The binder covers a helical face of a Crp/Fnr family transcriptional regulator from Thalassospira, a stretch of leucine, isoleucine and methionine side chains rimmed by charged residues. All structures and changes in binding described here are computed from modelled interfaces, not measured.

Target sequence: MSRRNLVAADYDLISNVAVMSAFSRPEVADMVSGTAVSIYPASQLLFNEGEAADKFFIVIKGQVRLFRILGDGRVTLFHLVAAGEPLAEAVMLAGQNYPVSAECAPGSEVVAISKTQFVTRLKADRAMIGRMMQSLIERERFFYQELHDLRQRSPMQRLAGFLLAQDGGDKLSVPKHVIANRIGVTPETFSRALRRLEDGGFIERDVDMTIRDRDGLSRFAQ

Starting binder: HPFKYGQLLISELVYDAVKDNPNDRELARQISDHIDLVKSSDDREEILKAFERVYELFLRLSQ

Backbone model:
Amino acid sequence: MSRRNLVAADYDLISNVAVMSAFSRPEVADMVSGTAVSIYPASQLLFNEGEAADKFFIVIKGQVRLFRILGDGRVTLFHLVAAGEPLAEAVMLAGQNYPVSAECAPGSEVVAISKTQFVTRLKADRAMIGRMMQSLIERERFFYQELHDLRQRSPMQRLAGFLLAQDGGDKLSVPKHVIANRIGVTPETFSRALRRLEDGGFIERDVDMTIRDRDGLSRFAQ
Amino acid sequence: HPFKYGQLLISELVYDAVKDNPNDRELARQISDHIDLVKSSDDREEILKAFERVYELFLRLSQ
């Protein structure tokens, strides 16, 4: 593991992380002042399950595996954290221990930010507190509206979900007008949705429909 | 739930930032109550409205 100074691109990436997005670029720079980018040429643990969570991380480059080692020695992968994403901020907040272990992939670059750094800076600048509160309100209003709109799943997603729910495996024999009516779309919208699923390689169609990539279709329908 | 995690993160940070300021005693109390509400409720609108009231108090105390 080696370290490098933050450069302009790092600050831009850090500023776009949701928890940092309320702050100006100079405020972000002050928040991470004295922090370096940690560079991991080989796979290395960031933290182990059960350690006290006193910091969170931002992935600058590469990725981080979240995993647990079971009693029989098997490794269960929980999640991959990509560049530009934060890691462990909620656990740090709760004052809990890390619930899983985290390992950097080879070539990953990571910044660690402590809760103490955050709180110390907020105590020093009341305007930052106000911006963080306002930003939370704005994000919650925006997210609520987006979630409401997303519950109106796209015709493609509704079609995919319908196909996955049918008994009878990968080959489906259901009249098209029944499907269109059941998922609440016009025949034109149904035809477009069906064509897009076929073009994406999820299904093959003729008189009946055949699912060609059930796992891909399942992920898409979600 | 991502909604609850984000809400708790910000509320806990704000609490820690204001709890030691005597002029913010009522604000610290209201933020603490809000944290309890987030932990006990699944009603996003209730939680958001409560936080908006905390923010209004913050603005008044910051003038």

The minibinder, 63 residues long, engages through its first and third helices. Helix 1 runs past the target's L93, F118 and M132, while helix 3 follows the target from R126 to F143. The starting design is the first lead.

Here's the takeaway for E12Y+D16E: predicted binding improves. In helix 1, E12 only grazes the target's L93, whereas tyrosine lies against L93 and A94, and a ring plausibly suits that nonpolar patch better than a carboxylate. E16 stays against the target's K115 and V119, though without the aspartate's salt bridge to K115 in this model. The binder's Y5 also gains a hydrogen bond to the target's E89. The swaps cannot be credited separately, and both enter the current lead.

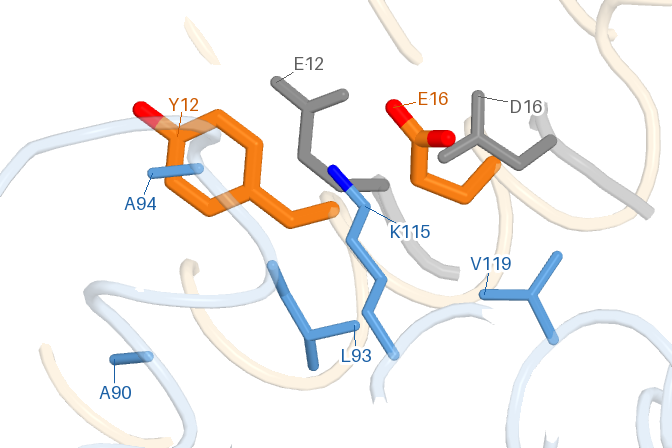
E12Y and D16E near the target's L93, A94, K115 and V119, with old side chains gray, new ones orange and target residues blue. Throughout, dashed lines are the polar contacts of just the one model drawn; some don't hold up in repeat predictions, and the text doesn't count them.

The Q7Y+I31T variant is predicted to bind more tightly than the current lead. Q7 hardly reaches the target's L136 and E140, but tyrosine settles against both. Position 31, in helix 2, makes no lasting target contact with either side chain. The added ring surface is the likelier explanation, though it is not tested alone. Both swaps are carried forward.

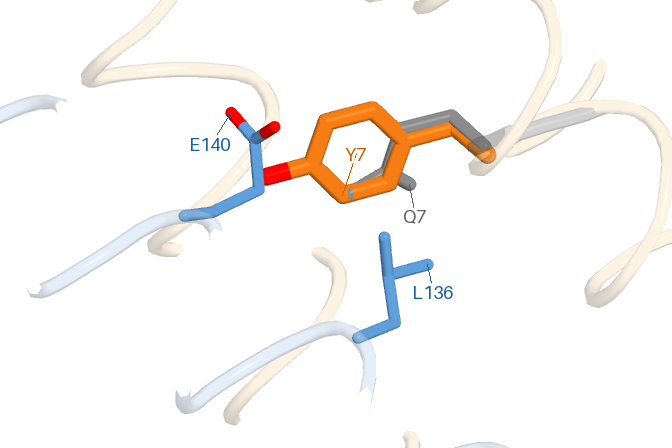
Q7Y beside the target's L136 and E140.

Predicted affinity following L13W turns out lower. The binder's L13 sits among the target's L93, F118, L122, I129 and M132. Tryptophan gives up I129 and reaches F23, M92, K115 and V119 on the target. Wider contact brings no benefit, perhaps because the indole crowds the space between the proteins. Leucine stays.

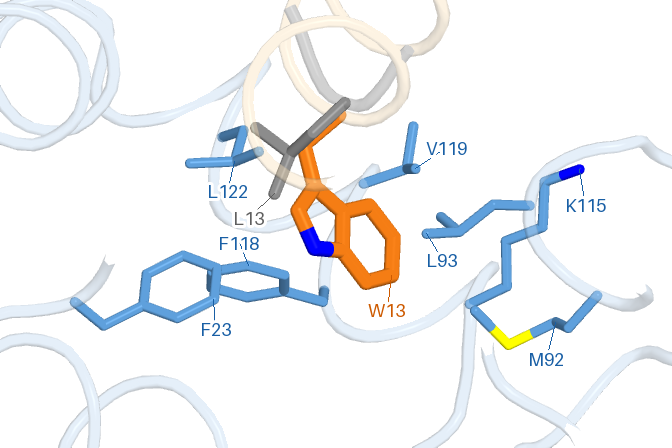
L13W among the target's F23, M92, L93, F118 and L122.

The computed verdict on Y7F+R44A is reduced binding. Phenylalanine keeps the tyrosine's contacts with the target's L136 and E140. In helix 3, however, R44 had formed a salt bridge with E140 and leaned on the target's F143, and alanine meets only the target's Y144. The lost charge pair is a plausible cost, although the missing hydroxyl may also matter. The lead is unchanged.

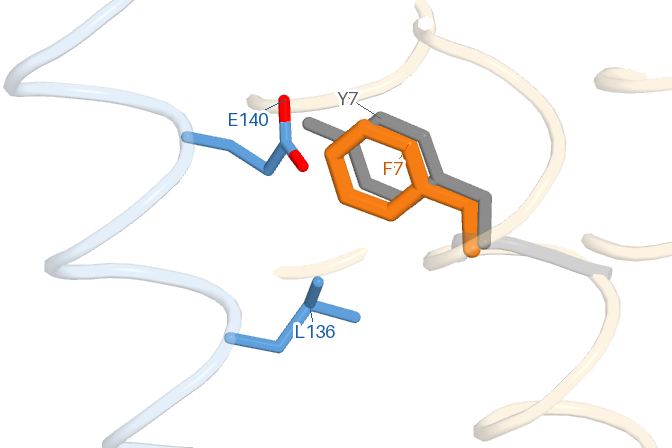
Y7F next to the target's L136 and E140.

With R44Q+F51Y, modelled binding deteriorates. Neutral glutamine also forfeits the salt bridge to the target's E140, and just brushes F143 and L147. Tyrosine at binder position 51 keeps the phenylalanine's target partners, M133, L136 and I137, but brings a hydroxyl into greasy surroundings. Either could hurt, and neither is kept.

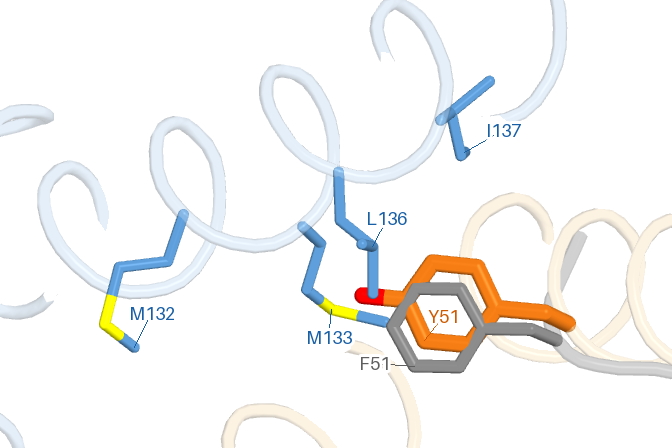
F51Y against the target's M132, M133, L136 and I137.

The L48N+F58M variant is expected to bind less tightly than the current lead. L48 spans the target's I137, E140 and R141, while polar asparagine holds only E140. Farther along helix 3, F58 covers the target's R126, I129, G130 and M133. Methionine loses G130, and the hydrogen bond from the binder's S62 to R126 disappears. Thinner nonpolar coverage at both sites may explain why this pair is dropped.

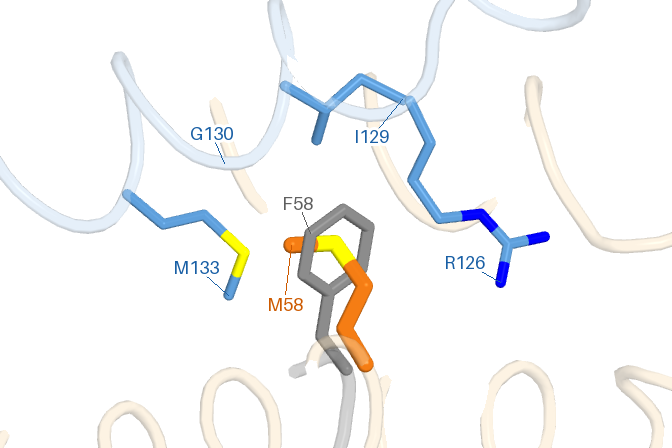
F58M by the target's R126, I129, G130 and M133.

Affinity after Y5W is computed to be lower. Near the start of helix 1, Y5 hydrogen-bonds to the target's E89, while tryptophan rests on A90 without that bond. This single swap suggests that a well-placed hydroxyl is worth more here than a larger ring. Tyrosine remains.

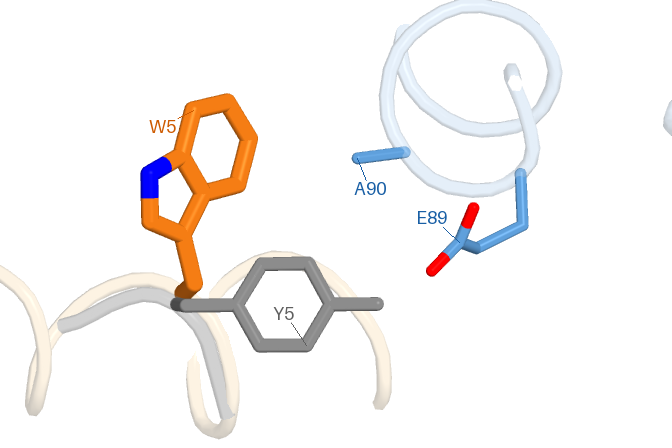
Y5W near the target's E89 and A90.

The predicted verdict on L9A+I10L is greatly reduced binding. The binder's L9 contacts the target's V19, E89, A90 and L93, and alanine retains only A90 and L93. Leucine at position 10 meets the same target residues as isoleucine, M132, M133 and L136, though with a different shape. The binder also loses the Y5 hydrogen bond and the salt bridge that E16 makes to the target's K115 in the current lead. Helix 1 seems less well seated, and both swaps are discarded.

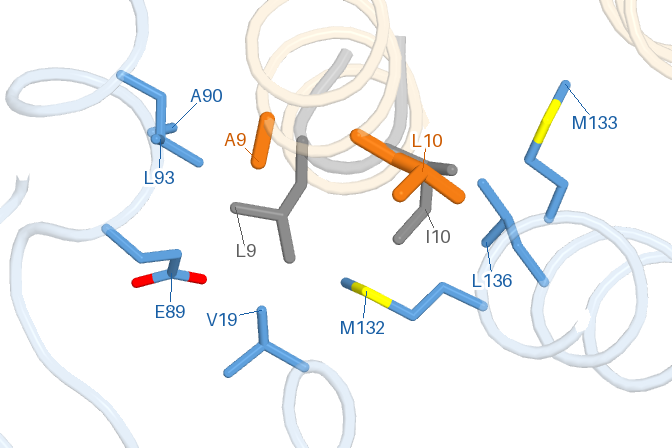
L9A and I10L facing the target's V19, E89, L93, M132, M133 and L136.

For F58V, the takeaway is that predicted binding deteriorates sharply. Valine still touches the target's R126 and I129 but no longer G130 or M133. Glycine leaves a shallow opening on a helix that a flat ring can cover and a short branched side chain probably cannot. New contacts from the binder's P2 and F3 do not compensate, so F58 stays.

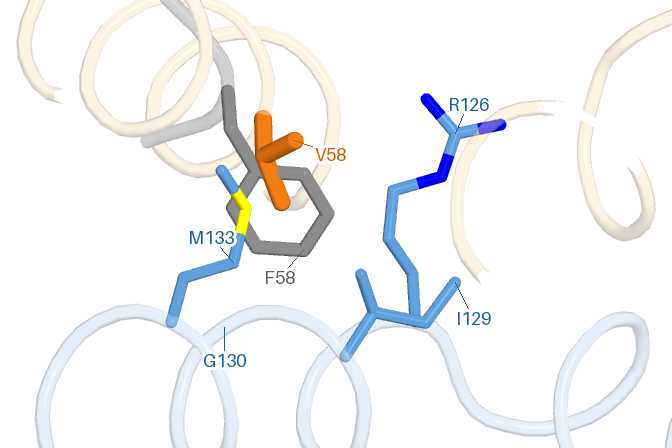
F58V opposite the target's R126, I129, G130 and M133.

The A17L+E45L variant binds less tightly than the current lead in the model. A17, late in helix 1, skims the target's V119, K123 and I129, while leucine presses against K123, R126 and I129. At position 45 in helix 3, leucine keeps the glutamate's contact with the target's Y144 but cannot hydrogen-bond to it. The binder's L9 and L13 also shed contacts, so the added bulk may displace helix 1. Neither swap is retained.

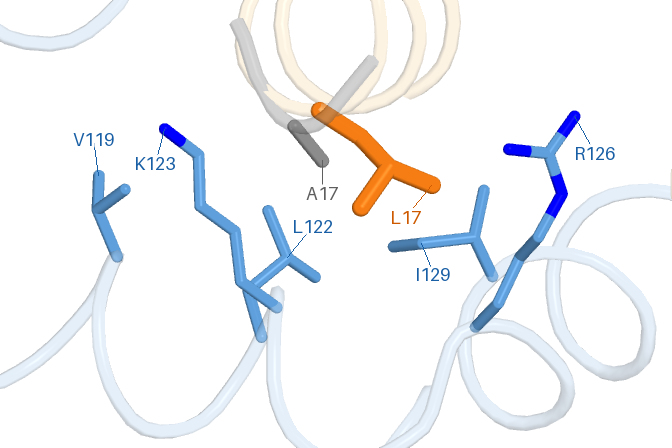
A17L near the target's V119, K123, R126 and I129.

Expected affinity following F51M+F58L comes out lower. M51 keeps the target's I137 but loses M133 and L136. L58, like valine there, misses the target's G130 and M133, and the binder's S62 loses its bond to R126. Both rings had rested on M133, so staying hydrophobic is apparently not enough without their reach. The lead stands.

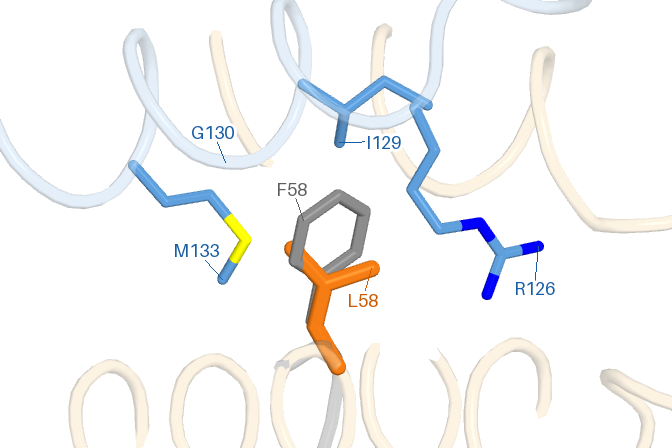
F58L alongside the target's R126, I129, G130 and M133.

The model's verdict on L9R+L48A is weaker binding. R9 forms a salt bridge with the target's E89 and keeps A90 and L93, but gives up the target's V19, and the binder's Y5 loses its bond to E89. A48 leaves the target's I137 and R141 and scarcely meets E140. The new charge pair seems not to repay these losses, and the variant is set aside.

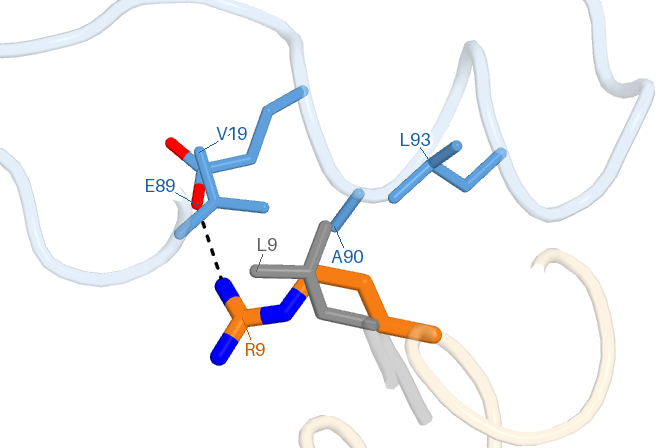
L9R among the target's V19, E89, A90 and L93.

Here's how Y7E+I10L fares: computed binding falls steeply. E7 keeps the target's L136 but loses E140, which it may repel, and the binder's R44 loses its salt bridge to that residue. L10 holds the target's M132 and L136 but not M133. I10L has now appeared in two large declines, which casts suspicion on it without isolating it. Neither swap is adopted.

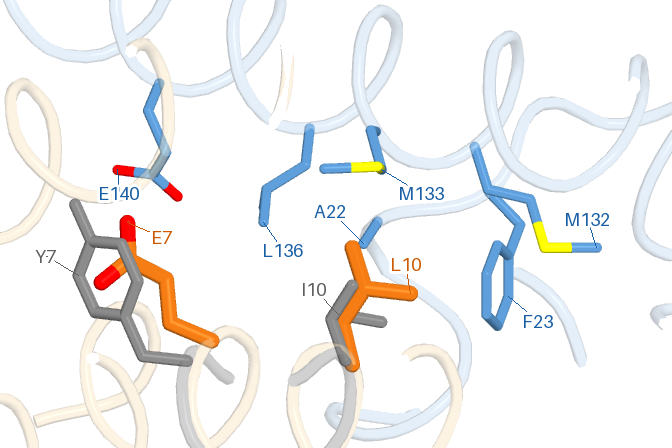
Y7E and I10L near the target's M132, M133, L136 and E140.

The L13A variant is predicted to bind more tightly than the current lead. Alanine only lightly touches the target's L93, F118, L122 and M132, where leucine made full contact, and it leaves I129. Meanwhile, the binder's V14 and A17 settle against I129, and A17 against L122 as well. Less bulk may let helix 1 seat better, which would also fit the tryptophan result. L13A joins the current lead.

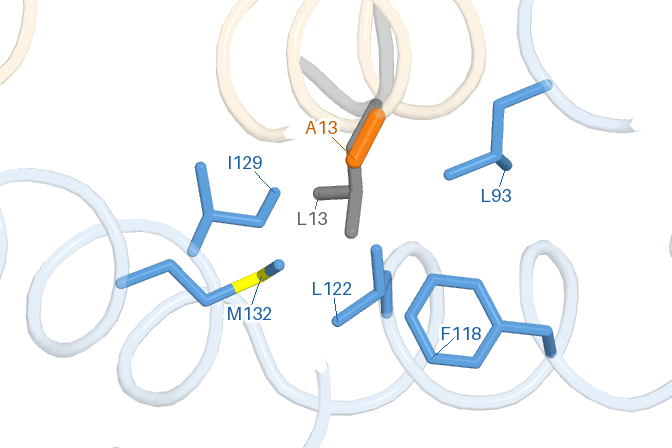
L13A facing the target's L93, F118, L122, I129 and M132.

Modelled affinity following A13L+S62N turns out lower. Leucine restores full contact with the target's L93, F118, L122 and M132, but the binder's A17 loses L122 and its Y5 loses the target's A90. At the end of helix 3, asparagine preserves the serine's hydrogen bond to the target's R126. This fits a preference for a small residue at position 13, though S62N may contribute. Both swaps are dropped.

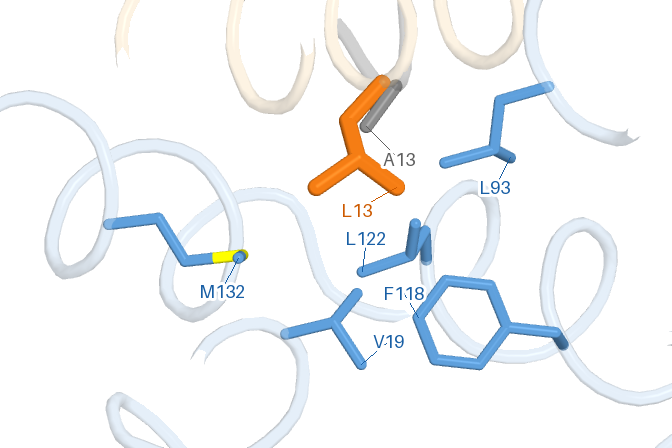
A13L among the target's V19, L93, F118, L122 and M132.

The best design carries Q7Y+E12Y+L13A+D16E+I31T. Its interface is modelled with confidence, and its predicted binding is far better than the starting binder's.

Final binder: HPFKYGYLLISYAVYEAVKDNPNDRELARQTSDHIDLVKSSDDREEILKAFERVYELFLRLSQ

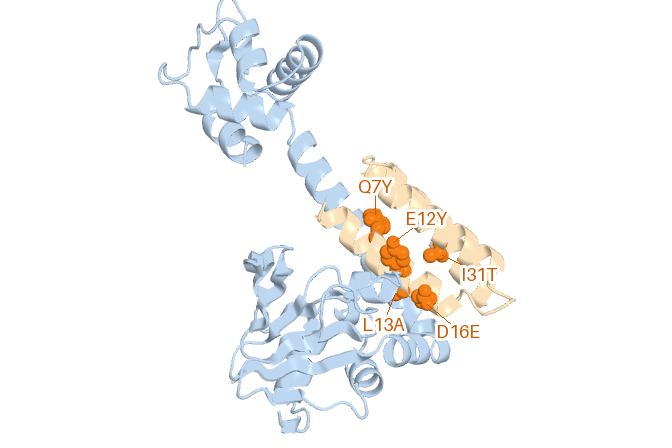
The final complex, with the target pale blue, the binder pale orange and side chains that differ from the start as orange spheres.

Against this target, the predictions favor broad rings on helix 3, most clearly F58 over the target's G130 and M133, and probably F51 on M133, L136 and I137. On helix 1 they favor the binder's Y5 bonded to the target's E89, and a small side chain at position 13. Paired swaps give softer support to tyrosines at binder positions 7 and 12, to keeping the nonpolar L9, I10 and L48, and to R44 opposite the target's E140. The binder's Y55, on the target's M133 and I137, and its salt bridges from D20, D24 and E52 to the target's K123, R126 and R141 are present at start and finish but go untested. The predictions argue against bulk at position 13, against replacing the ring at 58 and, more tentatively, against an acid at 7. Extra contacts alone are a poor guide here, since a smaller side chain may let its neighbors fit better.